The target is a type II toxin-antitoxin system RelE/ParE family toxin from Actinomadura, possibly just one domain of it.

Target sequence: MGGGGPTGGDVPRGGHALPARGNRVKIEWSPAAKRSAARFMRDQDGMCRLVAAIDRLADDPRPPDAFIRGEYHRLRIGPYRVMYLIQDQLITIDHVDRIADQGE

Starting minibinder sequence: MKKKLKKLKKKISEAYKLVSKLRRKVEKGDGGPAKVIKKIRKIAKEIIEIIIEIEDEEELSEEIEEQAVMYLEILIEFQQLLRELKKKQ

Predicted starting complex, target first:
């Protein structure tokens, strides 16, 4: 819907009446993604933003700022890049990197 | 260093219990999550401070990395629960 109006906006009334779990894509973090992200826990604010942004993928798996390369989707959240795969109703978080760590 | 790791494990266990309590409040729709959220934010800050102290004094061990991963899992669920609460507004 490219118009200015909130044409789909009357849906958020009933999170209880319409449990969104059937409309949300499931997000799973691979063990490697958890280990890679855990290295950055010193950046508490950045990690909170990263986790929140990943959670939003369940409602919007292909945000316009995500880059697609082959089968992978790449999302930038501050200094971090998240690589993920989409298969049907499942998003798999593959790994997390920090751009600033690339050696300079 | 064993003393700081033991403290870290204890704080992470406490955080898990608090997030589980918040999950139950969100699922039942019972009021009053604000106090639990405040406790989670406080213990999360304590956990990060302990992790930083450990990292500053020595290299990470596998056990410390396991604890950091457990904390990340708690953070993931906490953010999901916060989002669920905001969607009801």
């Amino acid at each position: 819907m490219g118009g200015g109006g909130p044409t789909g906006g009357d849906v958020p009334r009933g999170g209880h009446a319409l449990p969104a779990r059937g409309n949300r894509v499931k997000i799973e973090w691979s063990p490697a993604a958890k280990r890679s992200a855990a290295r950055f826990m010193r950046d508490q604010d950045g990690m909170c933003r990263l986790v929140a942004a990943i959670d939003r993928l369940a409602d919007d798996p292909r945000p316009p700022d995500a880059f697609i390369r082959g089968e992978y989707h790449r999302l930038r959240i501050g200094p971090y890049r998240v690589m993920y795969l989409i298969q049907d109703q499942l998003i798999t978080i593959d790994h997390v990197d920090r751009i600033a760590d690339q050696g300079e | 260093m064993k003393k700081k790791l033991k403290k870290l494990k204890k704080k992470i266990s406490e955080a898990y219990k608090l997030v589980s309590k918040l999950r139950r409040k969100v699922e039942k729709g019972d009021g009053g999550p604000a106090k639990v959220i405040k406790k989670i934010r406080k213990i999360a800050k304590e956990i990060i401070e302990i992790i930083i102290e450990i990292e500053d004094e020595e290299e990470l061990s596998e056990e410390i990395e396991e604890q950091a991963v457990m904390y990340l899992e708690i953070l993931i669920e906490f953010q999901q629960l916060l989002r669920e609460l905001k969607k009801k507004q």

All structures and binding outcomes here are computed predictions, and none has been measured.

## Round 1: position 21

The change is lysine 21 to glutamate, in the binder's first helix, where the lysine has no lasting contact with the target. The predicted effect is positive, and this design becomes the template. Glu21 makes no steady contact either, so the interface does not explain the gain.

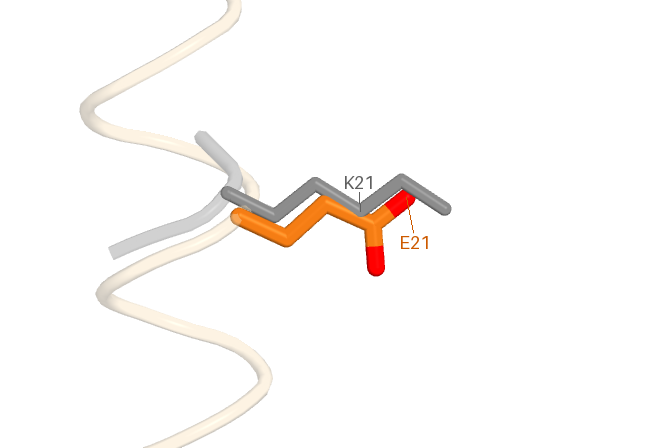
Lysine 21 to glutamate, with no target residue near enough to draw; close-ups show old side chains in gray, new ones in orange and target residues in blue. Only one of the repeated predictions is pictured each time, with dashes for its possible hydrogen bonds; only those that persist from model to model count as bonds in the text.

## Round 2: positions 72 and 75

In the binder's third helix, the changes are leucine 72 to arginine and leucine 75 to tyrosine. Leu72 rests on the target's Trp29, Lys34 and Met41, and Leu75 on its Met47, Cys48 and Val51. The pair is predicted to diminish binding sharply, and the template stays. No reliable bound arrangement emerges. This largely nonpolar surface probably accommodates a charge or a bulky ring poorly.

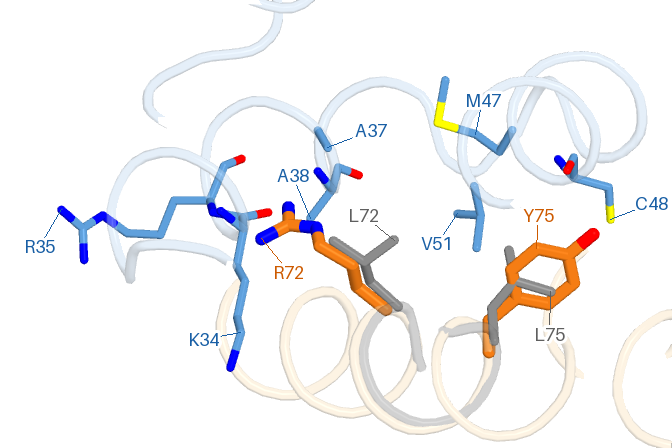
Leucine 72 to arginine and leucine 75 to tyrosine, overlaid on the template's pose near target Lys34, Met47, Cys48 and Val51.

## Round 3: positions 55 and 72

This round changes glutamate 55 to glutamine and leucine 72 to lysine. Glu55, in the second helix, forms a salt bridge with target Arg42, while Leu72 covers target Trp29, Lys34 and Met41. The predicted effect is strongly negative, so neither is kept. Again the binder cannot be placed with confidence. Both variants with a positive charge at 72 suggest that it needs a nonpolar residue, though removing Glu55's charge may also matter.

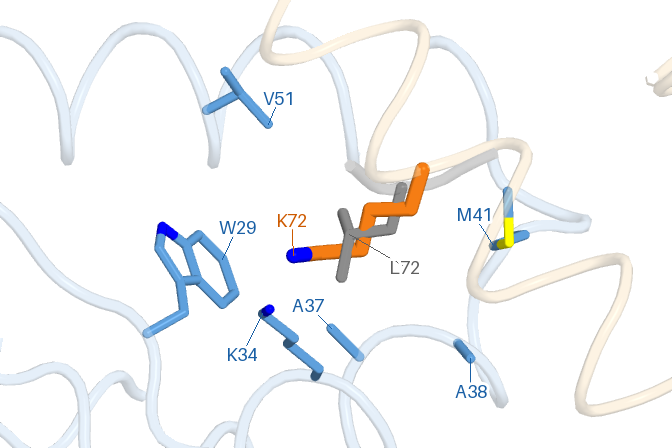
Leucine 72 to lysine, near target Trp29, Lys34, Met41 and Val51.

## Round 4: positions 40 and 41

Two second-helix residues without steady target contacts change: isoleucine 40 to arginine and arginine 41 to asparagine. Together they are predicted to boost binding, and both enter the template. Arg40 lies against target Cys48, Asn41 forms a backbone hydrogen bond with target Gln44, and binder Ala44 also meets Gln44. This added foothold seems to outweigh a lost salt bridge between binder Asp56 and target Arg42.

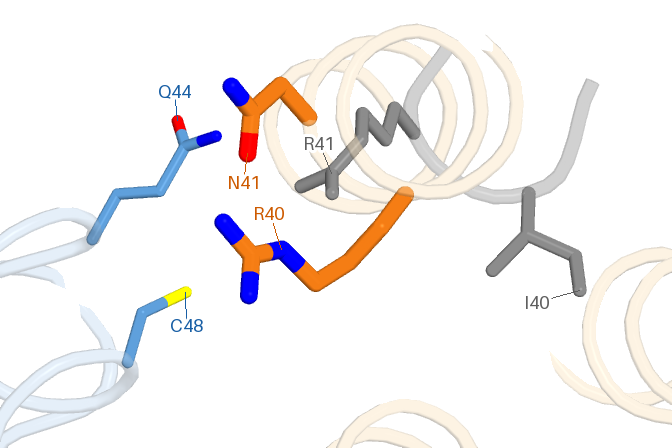
Isoleucine 40 to arginine and arginine 41 to asparagine, with target Gln44 and Cys48.

## Round 5: positions 69 and 87

The third helix takes valine 69 to isoleucine and lysine 87 to glutamate. Val69 sits against target Lys34 and Arg35, and Lys87 only grazes target Arg24. The predicted effect is neutral, leaving the template as it is. Ile69 keeps the same partners, Glu87 pairs with Arg24, and binder Gln79 hydrogen-bonds to target Asp55, while binder Glu65 leaves Arg35. The new polar contacts may add little because water competes for them.

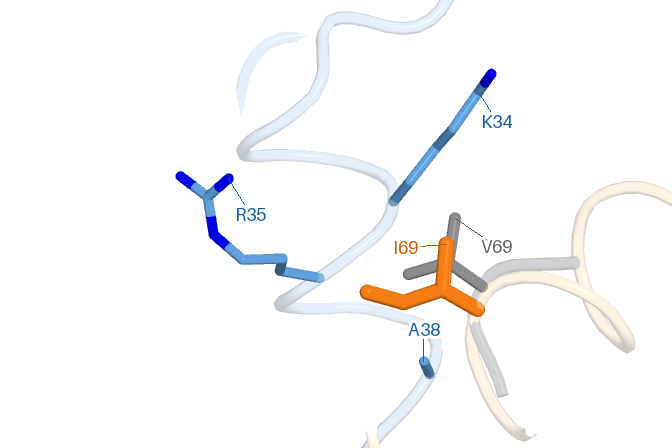
Valine 69 to isoleucine, beside target Lys34, Arg35 and Ala38.

## Round 6: positions 73, 79 and 83

The changes are glutamate 73 to tyrosine, glutamine 79 to threonine and arginine 83 to lysine. Glu73 forms a salt bridge with target Lys34, and Gln79 rests on target Val51, Ala52 and Asp55. Arg83 pairs with that Asp55 and lies against the like-charged target Arg24.

The predicted effect is strongly negative, and the set is dropped. The binder shifts, with Tyr73 meeting target Trp29 and Val51 while Thr79 and Lys83 hold no steady contacts. Binder Glu66 now pairs with Lys34, but Arg40 and Asn41 lose their hold. The new contacts apparently cannot replace the old ones.

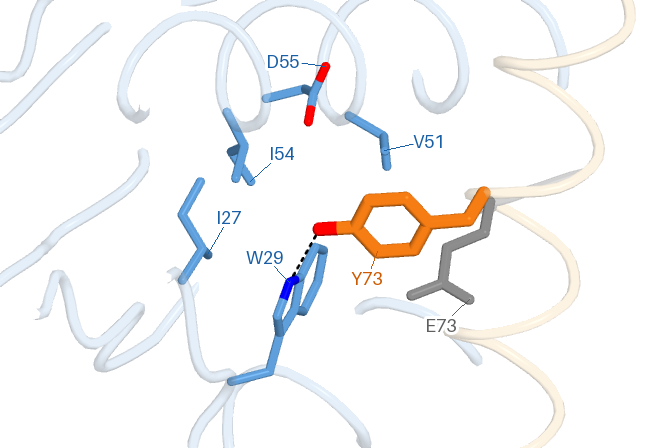
Glutamate 73 to tyrosine, with the template overlaid on the new pose, near target Trp29, Val51 and Asp55.

## Round 7: positions 41 and 71

Next come asparagine 41 to tyrosine and tyrosine 71 to lysine. Asn41 has the backbone hydrogen bond with target Gln44, and Tyr71 leans on target Met41. These changes are predicted to diminish binding greatly and are not retained. The model finds no convincing placement. Lysine may be a poor substitute for a ring against methionine, or the larger residue at 41 may interfere.

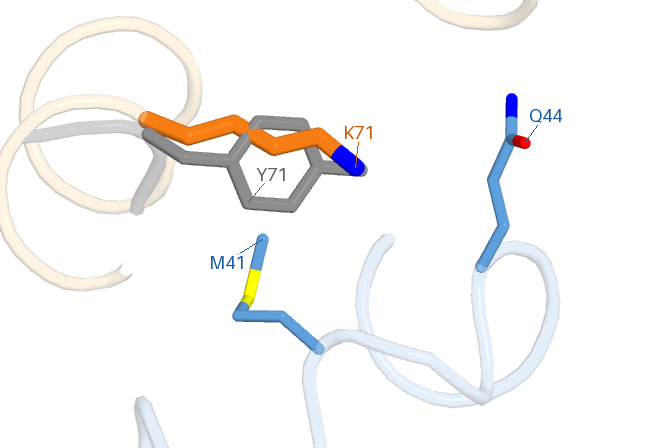
Tyrosine 71 to lysine, near target Met41 and Gln44.

## Round 8: positions 48, 76 and 79

This round combines isoleucine 48 to tyrosine, isoleucine 76 to valine and glutamine 79 to arginine. On the target, Ile48 touches Met41, Arg42 and Gln44; Ile76 touches Trp29 and Val51; and Gln79 touches Val51, Ala52 and Asp55.

The predicted effect is negative by a wide margin, and the template stands. Val76 keeps its partners, but Tyr48 retains only Arg42. Arg79 gains a salt bridge with Asp55 while approaching the positive target Arg56. Binder Arg40 and Asn41 lose their contacts, perhaps because the bulky tyrosine pushes the second helix away.

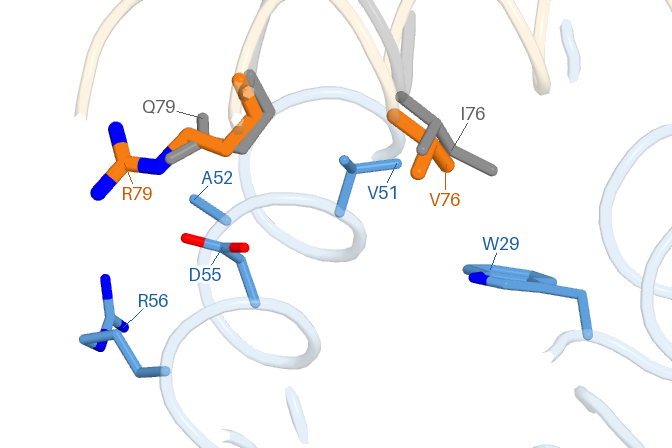
Glutamine 79 to arginine and isoleucine 76 to valine, with target Trp29, Val51, Asp55 and Arg56.

## Round 9: positions 40 and 83

Here the changes are arginine 40 to isoleucine and arginine 83 to tyrosine. Arg40 touches target Cys48, while Arg83 meets target Arg24 and pairs with target Asp55. The combination is predicted to diminish binding and is set aside. Tyr83 stays against Arg24 and hydrogen-bonds to target Asp59. Ile40 has no steady contact, and binder Asn41 and Ala44 leave target Gln44. Losing this foothold is a plausible cause, despite some gains elsewhere.

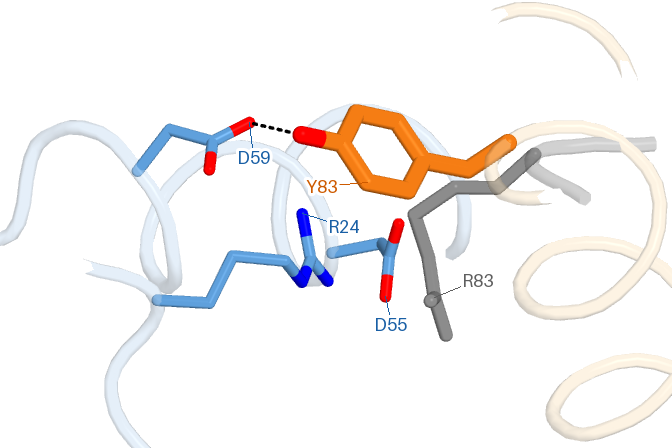
Arginine 83 to tyrosine, with target Arg24, Asp55 and Asp59.

## Round 10: position 75

The only change is leucine 75 to isoleucine, where the leucine currently contacts target Met41 and Met47. The predicted effect is negative, so leucine stays. Ile75 touches target Val51 instead, and binder Arg40, Asn41 and Ile48 each lose a contact. The two side chains are equally large and similarly nonpolar, so shape probably matters: isoleucine branches closer to the backbone.

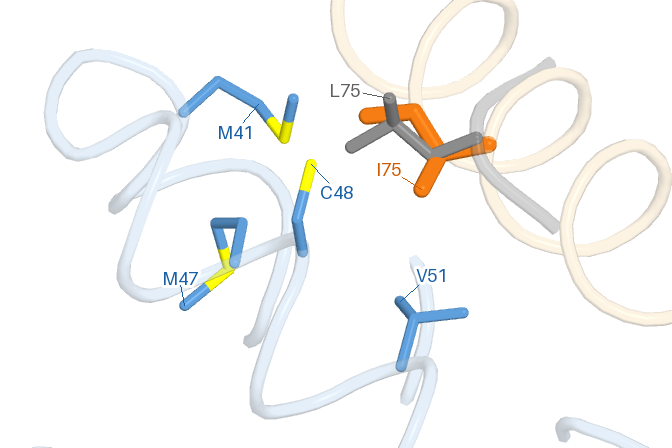
Leucine 75 to isoleucine, among target Met41, Met47, Cys48 and Val51.

## Round 11: positions 48, 60 and 69

The changes are isoleucine 48 to serine, leucine 60 to phenylalanine and valine 69 to isoleucine. Ile48 contacts target Met41, Arg42 and Gln44, and Val69 contacts target Lys34 and Arg35. Leu60, in a loop, has no steady partner.

The set is predicted to boost binding and becomes the template. Ser48 only brushes the isoleucine's partners, Phe60 rests on target Arg39, and Ile69 keeps its contacts. Binder Ile51, Ala68 and Leu75 gain contacts with target Arg42, Ala38 and Cys48, respectively. A smaller residue at 48 may let the helices settle closer, though no change is isolated.

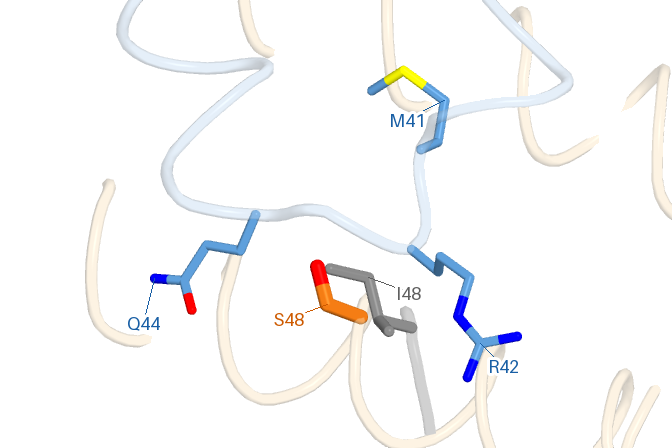
Isoleucine 48 to serine, beside target Met41, Arg42 and Gln44.

## Round 12: positions 41, 45 and 52

The second helix takes asparagine 41 to histidine, lysine 45 to glutamate and isoleucine 52 to methionine. Asn41 now just grazes target Gln44, Lys45 lies against it, and Ile52 touches target Arg42. The predicted effect is negative, and none is carried forward. Met52 keeps Arg42, but His41 only skims target Asp45 and Glu45 has no steady partner. Binder Ser48 and Tyr71 gain hydrogen bonds, which apparently fail to offset packing lost by Arg40, Phe60 and Ala68.

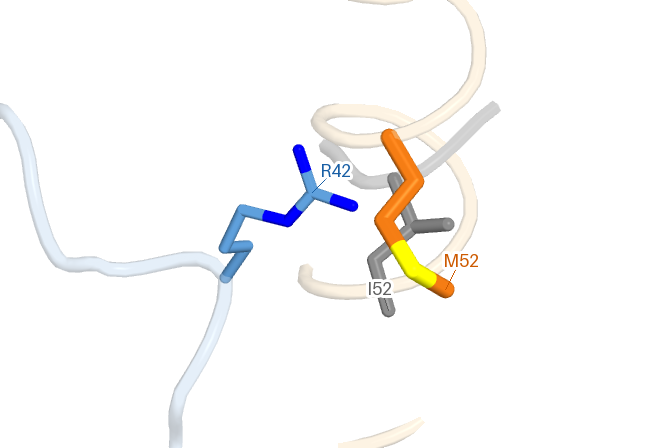
Isoleucine 52 to methionine, with target Arg42.

## Round 13: positions 2, 52 and 84

This round changes lysine 2 to serine, isoleucine 52 to alanine and glutamate 84 to methionine. Only Ile52 has a steady target contact, with Arg42. The predicted effect is positive, and all three join the template. Ala52 still touches Arg42, binder Ser48 settles against target Gln44, and Ser2 and Met84 have no steady contacts. Less bulk at 52 may improve the fit, although the other changes could contribute.

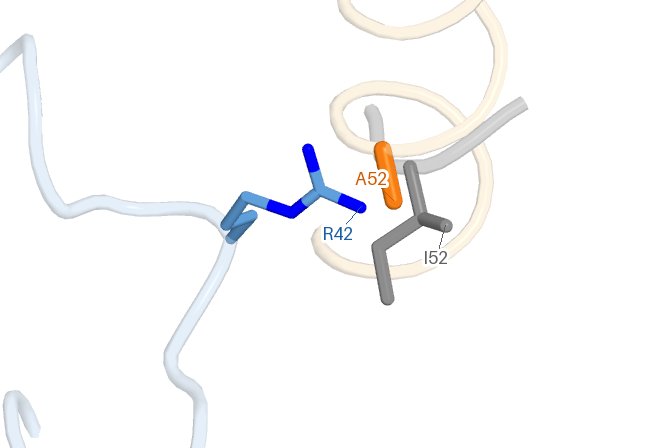
Isoleucine 52 to alanine, with target Arg42.

## Round 14: positions 41, 60 and 75

The changes are asparagine 41 to aspartate, phenylalanine 60 to proline and leucine 75 to proline. On the target, Asn41 has its backbone hydrogen bond with Gln44, Phe60 touches Arg39, and Leu75 touches Met41, Met47 and Cys48. A large negative effect is predicted, and the template is unchanged. Asp41 and Pro60 lose their contacts, and Pro75 reaches only target Val51. Proline lacks a backbone amide hydrogen and may well distort the third helix.

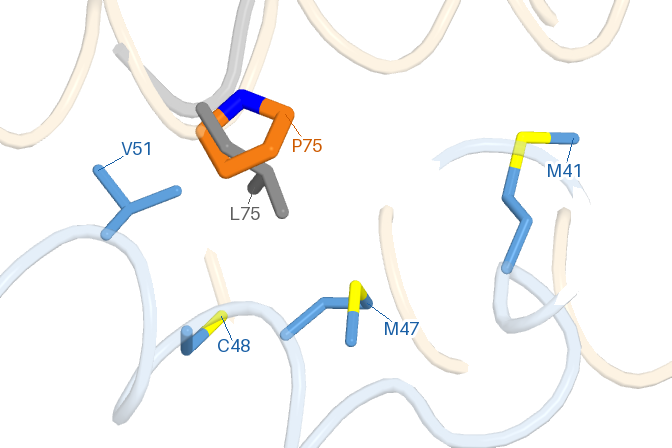
Leucine 75 to proline, near target Met41, Met47, Cys48 and Val51.

## Round 15: positions 60 and 83

This pair is phenylalanine 60 to isoleucine and arginine 83 to phenylalanine. Phe60 touches target Arg39, while Arg83 lies against target Arg24 and forms salt bridges with target Asp55 and Asp59. Predicted binding is about the same, so the template is retained. Ile60 has no steady contact, and Phe83 keeps only Arg24. The lost contacts may be worth little, or relief of the repulsion from Arg24 may compensate.

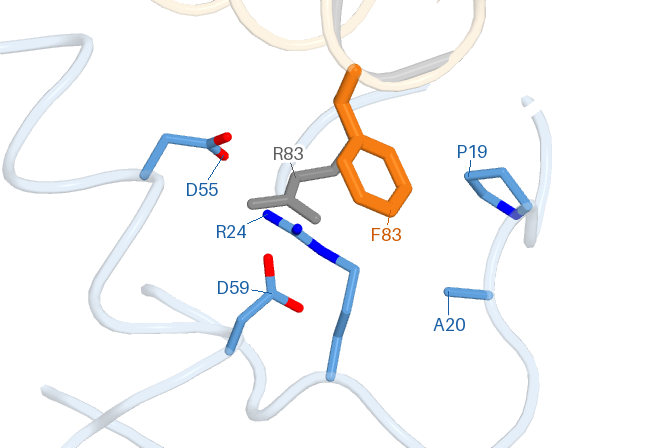
Arginine 83 to phenylalanine, with the template overlaid on the new pose, near target Arg24, Asp55 and Asp59.

## Round 16: positions 20, 62 and 81

The changes are serine 20 to lysine, glutamate 62 to aspartate and leucine 81 to alanine, all at sites without steady target contacts. They are predicted to diminish binding and are not adopted. The new residues have no steady contacts either, yet binder Asn41, Phe60 and Leu75 each lose one. The cause is unclear, and may lie in the binder's own fold.

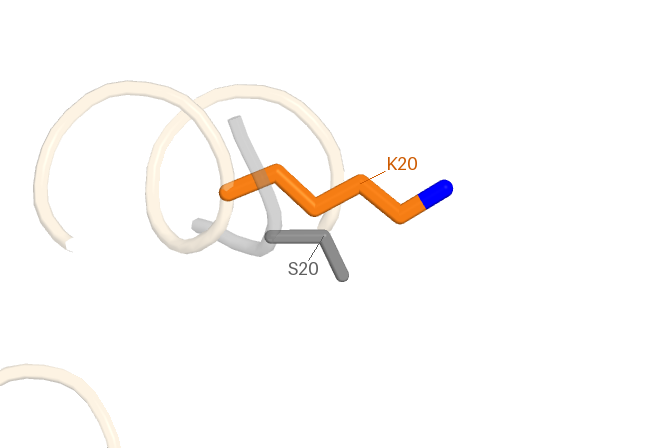
Serine 20 to lysine, with no target residue near enough to draw.

## The resulting design

The best design is the round 13 template, which carries the changes from rounds 1, 4, 11 and 13. It is predicted to bind far better than the starting design, with a confidently modelled interface.

Final sequence: MSKKLKKLKKKISEAYKLVSELRRKVEKGDGGPAKVIKKRNKIAKEISEIIAEIEDEEEFSEEIEEQAIMYLEILIEFQQLLRMLKKKQ

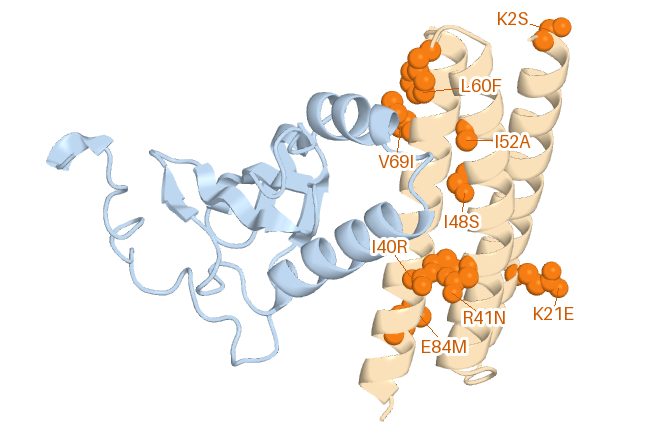
The final complex, with the target in pale blue, the binder in pale orange and side chains that differ from the start as orange spheres.

## What the target wants

The predictions favor a nonpolar face on the binder's third helix, with Tyr71, Leu72, Leu75 and Ile76 covering target Trp29, Met41, Met47, Cys48 and Val51. Leucine is preferred even to isoleucine at 75, while 69 appears to accept valine or isoleucine.

On the second helix, they favor Arg40 and Asn41 against target Cys48 and Gln44, and small residues at 48 and 52 beside target Arg42. Around this core, binder Glu55 and Asp56 pair with target Arg42, Glu73 pairs with target Lys34, and Gln79 lies against target Val51, Ala52 and Asp55. Binder positions 60 and 83 appear more forgiving.

The predictions argue against positive charge at binder positions 71 and 72, tyrosine or proline at 75, added bulk at 48, and replacing Asn41 or Gln79. Apart from isoleucine at 75, these interface preferences come from combined changes, so they are inferences.